# Shaping a nanobody against 5-formyltetrahydrofolate cyclo-ligase

The starting design is a 119-residue nanobody that lays its three CDR loops and part of its framework against 5-formyltetrahydrofolate cyclo-ligase from Verrucomicrobiota. All structures and binding outcomes here are computed predictions, not assay results.

Target sequence: MCTLLEQQAIWQEAEAVLFYLPAGTEPDIAPLLTKALSEGKTVAIPRYVSEQNYYEARRIKDSEHDVVPGQFSMREPHPGCALVALNQLDLALVPGVGFDLNGCRLGRGQGYYDRLLAQVPGHKCGIAFEWQIVKEIPWEPHDIRLNSILTPTRWHIVVS

Starting nanobody: QVQLQESGGGLVQAGGSLRLSCAASGITSSRRTMAWYRQTPGKQRERIAIITTDGEINYVDSVKGRFTISRDDAKNTMYLQMNSLIPEDTAVYYCNLILFGSGSSENFWGRGTQVTVSS

Computed backbone of the complex, before any changes:
């Protein structure tokens, strides 16, 4: 699946990319993260701010030193990492519990990540295993629609 | 075929409790999500609680600490324990099941059960 995305203009032209750190059943995109750093792209990782119930994005330059254990067994950016303005993010790689081909995503939580993504103007690519694709995800008014979905075997452009 | 049967709704005074049940039959996949949604007339339904495919449980803020989702895999039944009910919890409550699989995933809904919380 990494090679499929690397061939696309949305990857090749992106200068600042929002990544996720895989948890549970999420696809491992570490090779893409390494590639982005080697190409000089800005790599941003979400950090949950529990006091205010929102996500921010922080730039990492070294996955070993800049990523630390966080809350709830989640890895997060080191507190010293610089903030990235969300409006600078060209591409977001988006995890989920399930996806449909209309660009709907079933998230794990209560929508805080969707609020982060609503502030990102760039292309939103869902990262999925084949088995996570369903005919229809229940849509809610505040859900963010994805622009594409990437699986191990295909890159699907969402037609609006 | 998959069928969902909800029970446990009704009228309750503010501060009271209810336990909703959703019995599922015909499940063909071990990979699934189970969730509770609610809908007030004239508004879109909202997901209030979920058990993900890997067993992780999450709630929306409005019910966190008051509602507890659980499941009994032997009975294929999901529960919603609702404590400290307030009039704003008045809604039709729906159970939702998504079965994940290779190319034939299914999304199922119960008929809904009314919960009415009097002040």
């Amino acid at each position: 699946m990494c090679t499929l995305l690397e061939q696309q203009a949305i990857w090749q032209e992106a200068e600042a990319v929002l990544f996720y750190l895989p948890a549970g059943t999420e696809p491992d995109i570490a090779p893409l993260l390494t590639k982005a750093l080697s190409e000089g792209k800005t790599v941003a990782i979400p950090r949950y701010v529990s006091e205010q119930n929102y996500y921010e994005a922080r730039r990492i330059k070294d996955s070993e030193h800049d990523v630390v254990p966080g809350q709830f067994s989640m890895r997060e950016p080191h507190p010293g990492c610089a903030l990235v303005a969300l409006n600078q993010l060209d591409l977001a790689l988006v995890p989920g519990v399930g996806f449909d081909l209309n660009g709907c995503r079933l998230g794990r939580g209560q929508g805080y990540y969707d609020r982060l993504l609503a502030q990102v103007p760039g292309h939103k690519c869902g990262i999925a295993f084949e088995w996570q694709i369903v005919k229809e995800i229940p849509w809610e008014p505040h859900d963010i629609r994805l622009n594409s979905i990437l699986t191990p075997t295909r890159w699907h452009i969402v037609v609006s | 075929q998959v069928q969902l049967q909800e029970s446990g709704g009704g009228l309750v005074q503010a501060g009271g409790s209810l336990r909703l049940s959703c019995a599922a039959s015909g499940i063909t996949s071990s990979r699934r999500t189970m969730a509770w949604y609610r809908q007030t007339p004239g508004k879109q339904r909202e997901r209030i609680a979920i058990i993900t495919t890997d067993g992780e449980i999450n709630y929306v803020d409005s019910v966190k600490g008051r509602f507890t989702i659980s499941r009994d895999d032997a009975k294929n039944t999901m529960y919603l324990q609702m404590n400290s009910l307030i009039p704003e919890d008045t809604a039709v409550y729906y159970c939702n099941l998504i079965l994940f699989g290779s190319g034939s995933s299914e999304n199922f809904w119960g008929r809904g059960t009314q919960v009415t919380v009097s002040s």

Numbering runs sequentially along each chain. In the binder's CDR3, F100 nestles among target V97, G98, W131, Q132 and V134. Binder Y37, I98 and W109 gather around target P138, while binder T33 and I50 rest on target L106. In CDR2, D54 and E56 form salt bridges with target R108. Each round mutates the baseline, the best design so far.

## Round 1

Problem: Is F100Y a mutation I'd regret ordering?

Solution: Probably; predicted binding gets far worse. Phenylalanine fills a largely nonpolar pocket, but with tyrosine the nanobody has no reliable pose. The added hydroxyl may lack room or a hydrogen-bond partner. F100 stays.

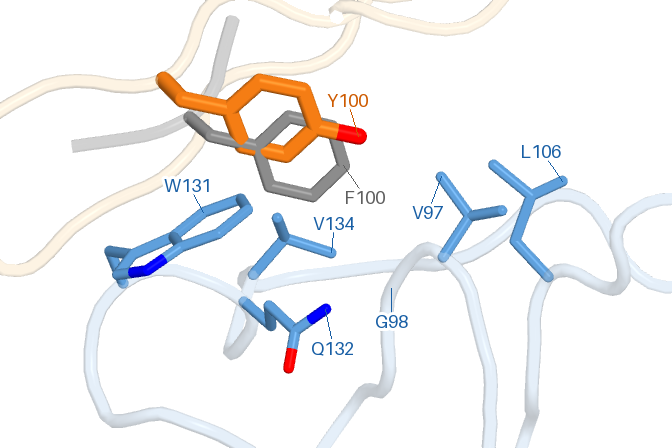
F100Y overlaid on the baseline pose near target V97, W131 and V134, with the old side chain gray, the new one orange and target residues blue. Here and below, any dashes link polar atoms that lie close in one sampled model; only those that persist from model to model count as bonds in the text.

## Round 2

Problem: What is the verdict on I98T?

Solution: Strongly detrimental, by prediction. Binder I98 leans on target P138, whereas the threonine variant cannot be placed with confidence. A smaller, polar side chain probably covers this nonpolar patch poorly.

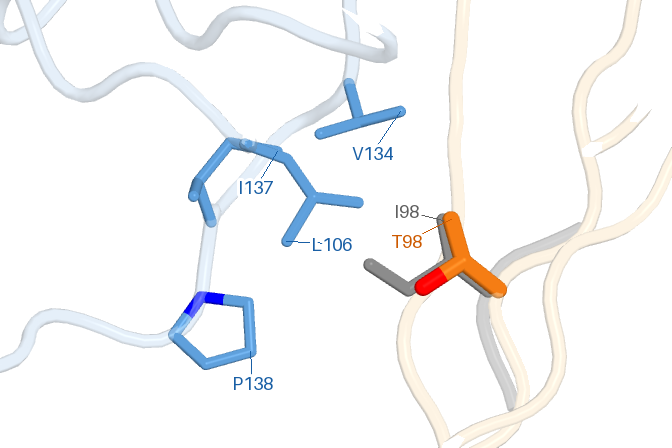
I98T overlaid on the baseline pose near target L106, V134 and P138.

## Round 3

Problem: Does S105G bring stronger binding than the baseline?

Solution: Yes, stronger binding is predicted. In CDR3, serine rests against target V134; glycine instead makes backbone-to-backbone hydrogen bonds with target I133 and K135. Binder S104 gains a hydrogen bond to the backbone of target K135, and binder E106 a salt bridge to its side chain, although some framework contacts with target Q110 go. Removing the side chain plausibly lets the two backbones draw together. S105G joins the baseline.

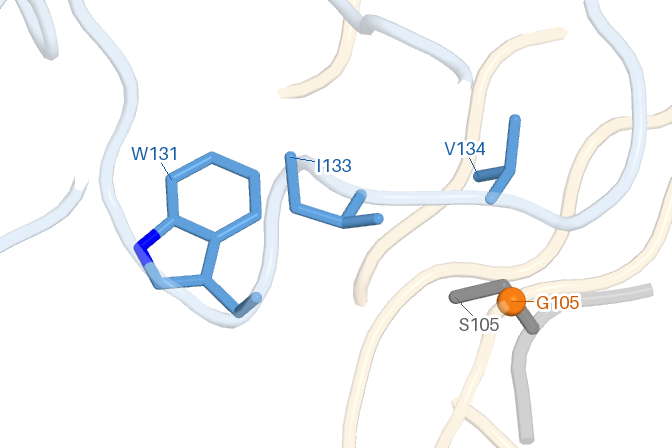
S105G beside target W131, I133 and V134.

## Round 4

Problem: Would I regret ordering F100L/G105I?

Solution: Probably; computed binding falls sharply. No dependable pose remains. Leucine may underfill the pocket that holds binder F100, and isoleucine may obstruct the backbone pairing at G105, but their effects cannot be separated here.

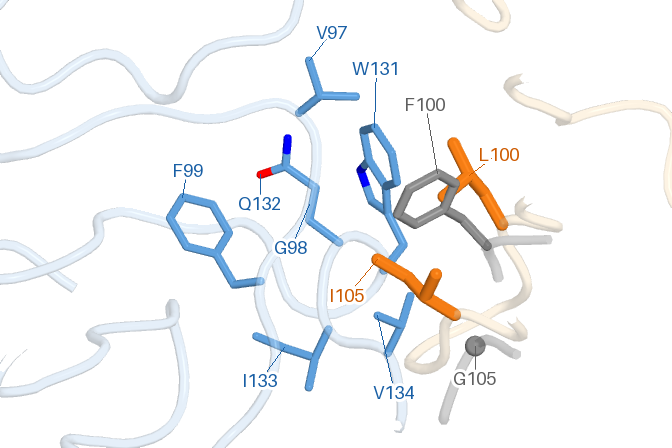
F100L/G105I overlaid on the baseline pose near target V97, W131 and I133.

## Round 5

Problem: How should we judge E56Q/N58R?

Solution: Detrimental to predicted binding. In CDR2, Q56 makes only a hydrogen bond where E56 has a salt bridge to target R108. Binder R58 keeps asparagine's contacts and also touches target G109, but framework R47 loses its hydrogen bonds to the backbone of target G107 and G109. Together the mutations make the loop more positive, which likely suits the target's arginine less.

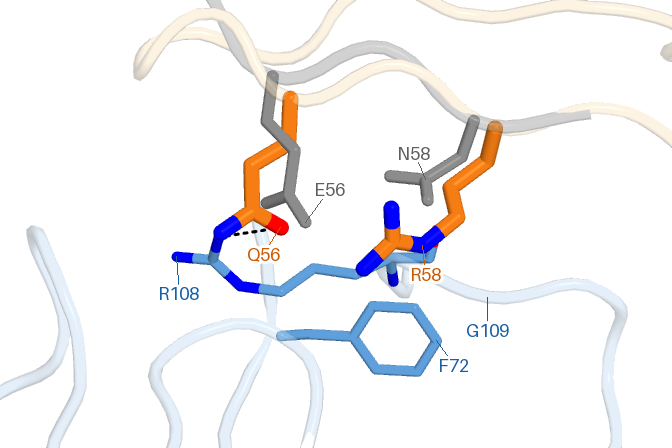
E56Q/N58R beside target F72, R108 and G109.

## Round 6

Problem: Does T52H strengthen binding over the baseline?

Solution: No, modelled binding weakens greatly. T52 in CDR2 sits against target V97, and histidine leaves the complex without a trustworthy arrangement. Its ring may be too wide or too polar for this spot.

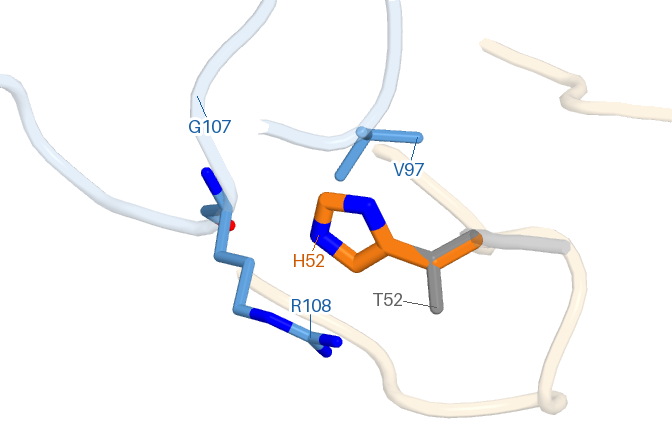
T52H overlaid on the baseline pose near target V97, G107 and R108.

## Round 7

Problem: Is I98F an order I'd regret?

Solution: Probably; binding is expected to worsen. Binder I98 now touches target V134, and phenylalanine extends to target L106, I137 and P138 as well. Despite further gains elsewhere, framework Y37 leaves target P138, and framework R47 loses its backbone hydrogen bond to target E140. The larger ring may gain its contacts by displacing its neighbours.

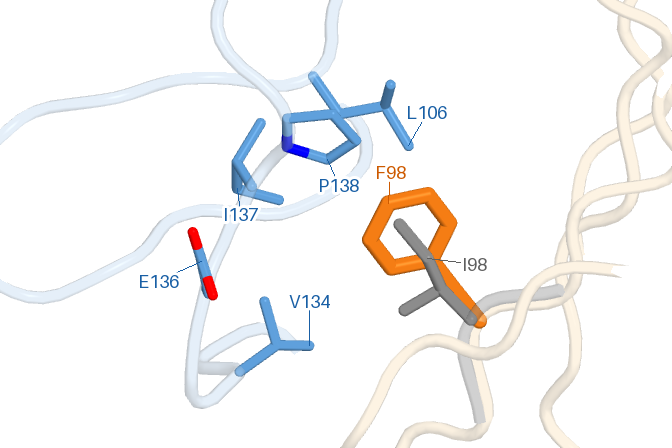
I98F among target L106, V134, I137 and P138.

## Round 8

Problem: What is the verdict on F100L/G101Q?

Solution: Heavily detrimental in the prediction. Binder G101 only grazes target W131, while binder F100 fills the adjoining pocket; with both replaced, the pose is uncertain. Losing the ring, glycine's flexibility or both could be responsible.

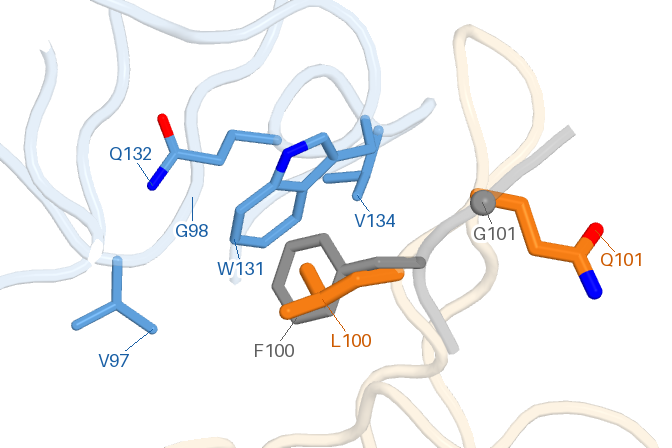
F100L/G101Q near target V97, W131 and V134.

## Round 9

Problem: Does F100T bind more tightly than the baseline?

Solution: No, predicted binding is far weaker. Phenylalanine's pocket contacts give way to an unsettled pose. Threonine is probably too short and polar to stand in for the ring.

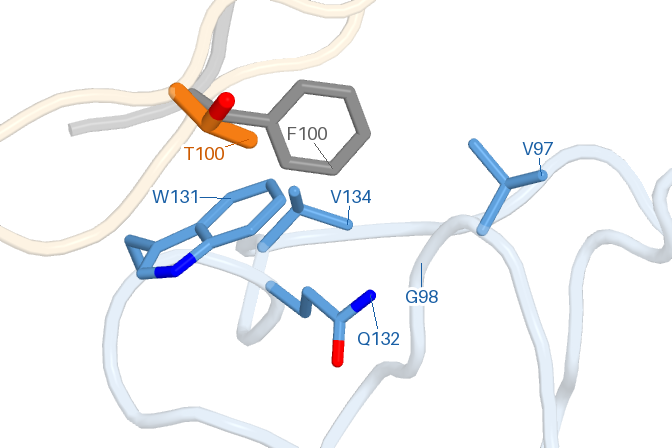
F100T near target G98, W131 and Q132.

## Round 10

Problem: Would I be sorry to order S104L/N107L?

Solution: Not really; computed binding is about unchanged. In CDR3, L104 gives up serine's hydrogen bond to the backbone of target K135 but spreads across target I133, V134 and K135. Binder L107 touches target P138, as asparagine does. Extra packing may offset the lost bond. Neither mutation is kept.

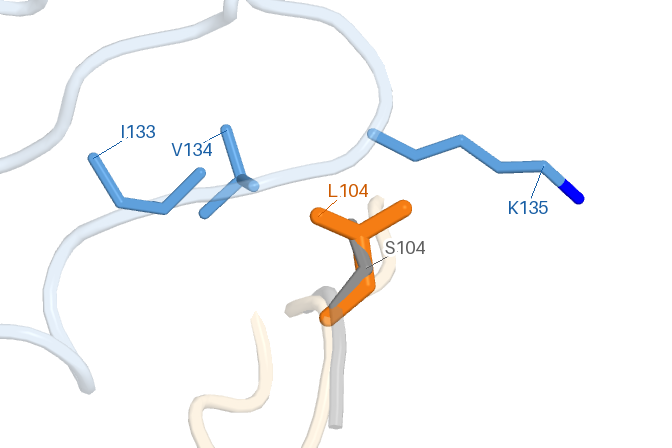
S104L beside target I133, V134 and K135.

## Round 11

Problem: How does G105E fare?

Solution: It is predicted to be very detrimental. Glycine pairs with the backbone of target I133 and K135, but glutamate yields no convincing pose. There may be no room for its side chain.

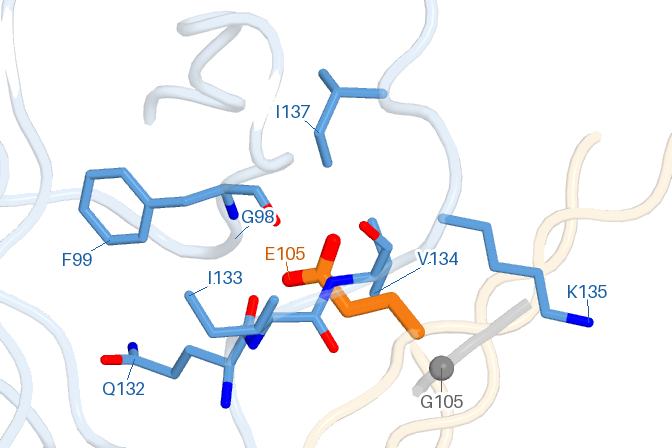
G105E overlaid on the baseline pose near target I133, V134 and K135.

## Round 12

Problem: Does G105K give stronger binding than the baseline?

Solution: No, modelled binding drops steeply. Glycine's close pairing again gives way to an unreliable pose. Since both charges fail, bulk or backbone shape is the likelier cause.

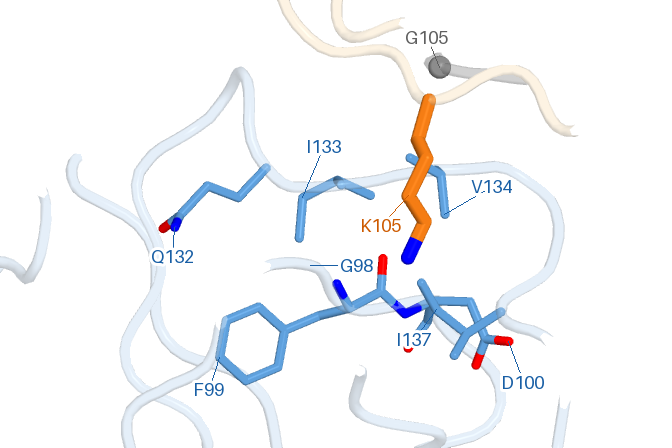
G105K overlaid on the baseline pose near target F99, I133 and V134.

## Round 13

Problem: Is R31K/D54E something I'd regret ordering?

Solution: Not really; expected binding stays about level. In CDR1, K31 lies on target W131 as arginine does. Binder E54 trades aspartate's salt bridge with target R108 for contact with target T25, and binder Y59 loses a backbone hydrogen bond to target Q110. The bridge may be dispensable while binder E56 supplies another. The baseline stands.

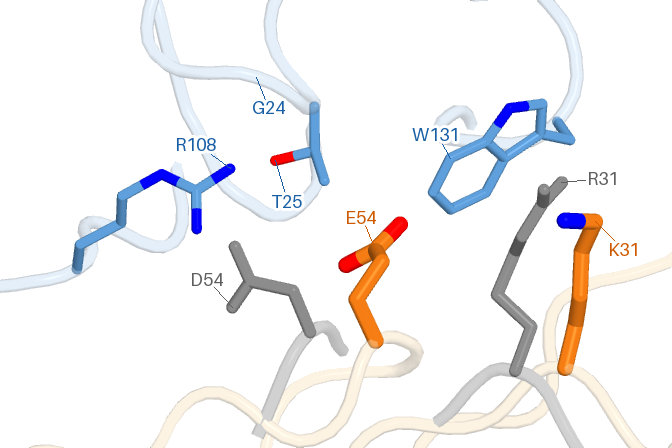
R31K/D54E near target T25, R108 and W131.

## Round 14

Problem: What is the verdict on T53V/S104I?

Solution: Beneficial, by prediction. In CDR2, V53 settles against target W131, which threonine only brushes. Binder I104 exchanges serine's hydrogen bond for packing across target V134 and K135. Added nonpolar contact plausibly outweighs losses elsewhere, including hydrogen bonds to target G109 and Q110, though neither mutation can take sole credit. Both enter the baseline.

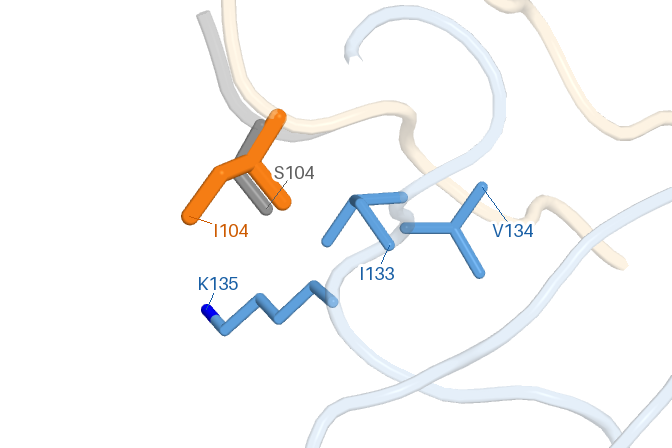
S104I beside target I133, V134 and K135.

## Round 15

Problem: Does N96K improve on the baseline's binding?

Solution: No, much weaker binding is predicted. At the base of CDR3, lysine presses on target P138, which asparagine scarcely reaches. Framework Y37, Q44 and R47 lose contacts with target P138, P141 and E140, respectively. Hydrogen bonds form to target G109 and Q110, but the long, charged side chain seems to disrupt the fit around the proline.

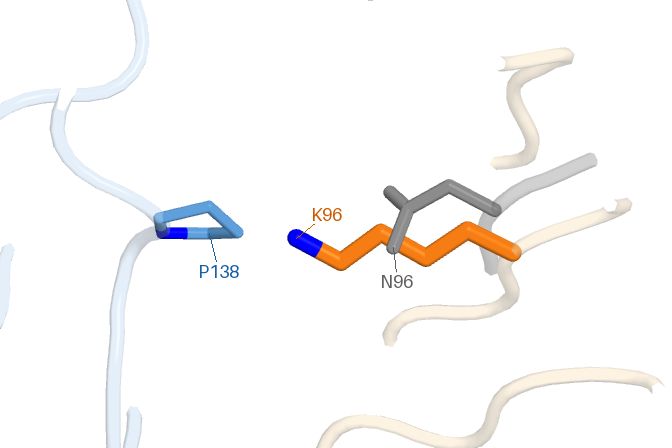
N96K beside target P138.

## Round 16

Problem: Would I regret ordering T52I/V53T?

Solution: No, predicted binding improves. Binder I52 keeps threonine's contact with target V97 and also reaches target R108, while position 53 returns to a threonine that only skims the surface. Isoleucine's added packing is a plausible explanation, though it is not tested alone. Both mutations are kept.

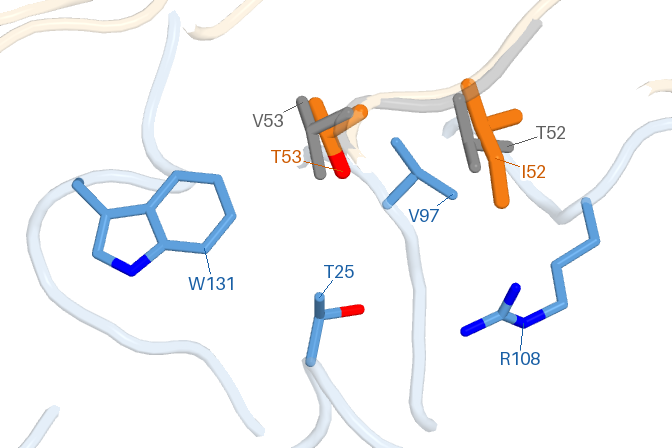
T52I/V53T near target T25, V97, R108 and W131.

## What this target wants

The best design carries T52I/S104I/G105 in place of the original three residues, that is, T52I/S104I/S105G. Its modelled interface is confident, and it is predicted to bind far better than the start.

Final nanobody: QVQLQESGGGLVQAGGSLRLSCAASGITSSRRTMAWYRQTPGKQRERIAIIITDGEINYVDSVKGRFTISRDDAKNTMYLQMNSLIPEDTAVYYCNLILFGSGIGENFWGRGTQVTVSS

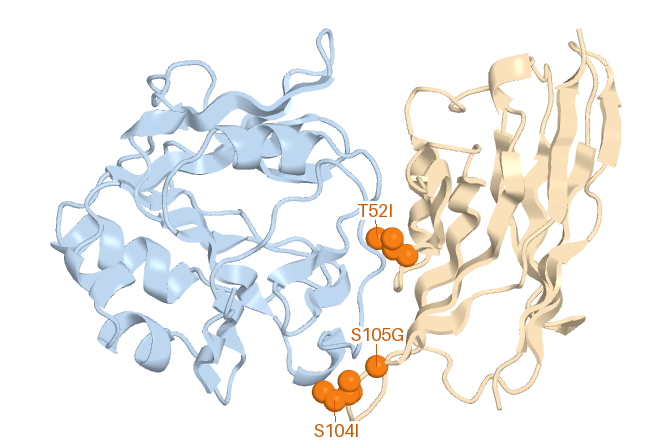
The whole final complex, with the target pale blue, the binder pale orange and side chains that differ from the start as orange spheres.

The predictions favor phenylalanine at binder position 100, in the pocket by target W131, and glycine at binder position 105 for backbone pairing. They prefer isoleucine at 98 to threonine or phenylalanine. Isoleucine also appears to suit 52 and 104, although that evidence comes from paired mutations. Near target R108, they favor keeping binder E56 and N58, while conservative changes at binder 31 and 54 are tolerated together.

They argue against histidine at 52, long side chains at 105 and lysine at 96. Extra contacts appear not to pay when they pull the binder's framework away from target P138 and E140.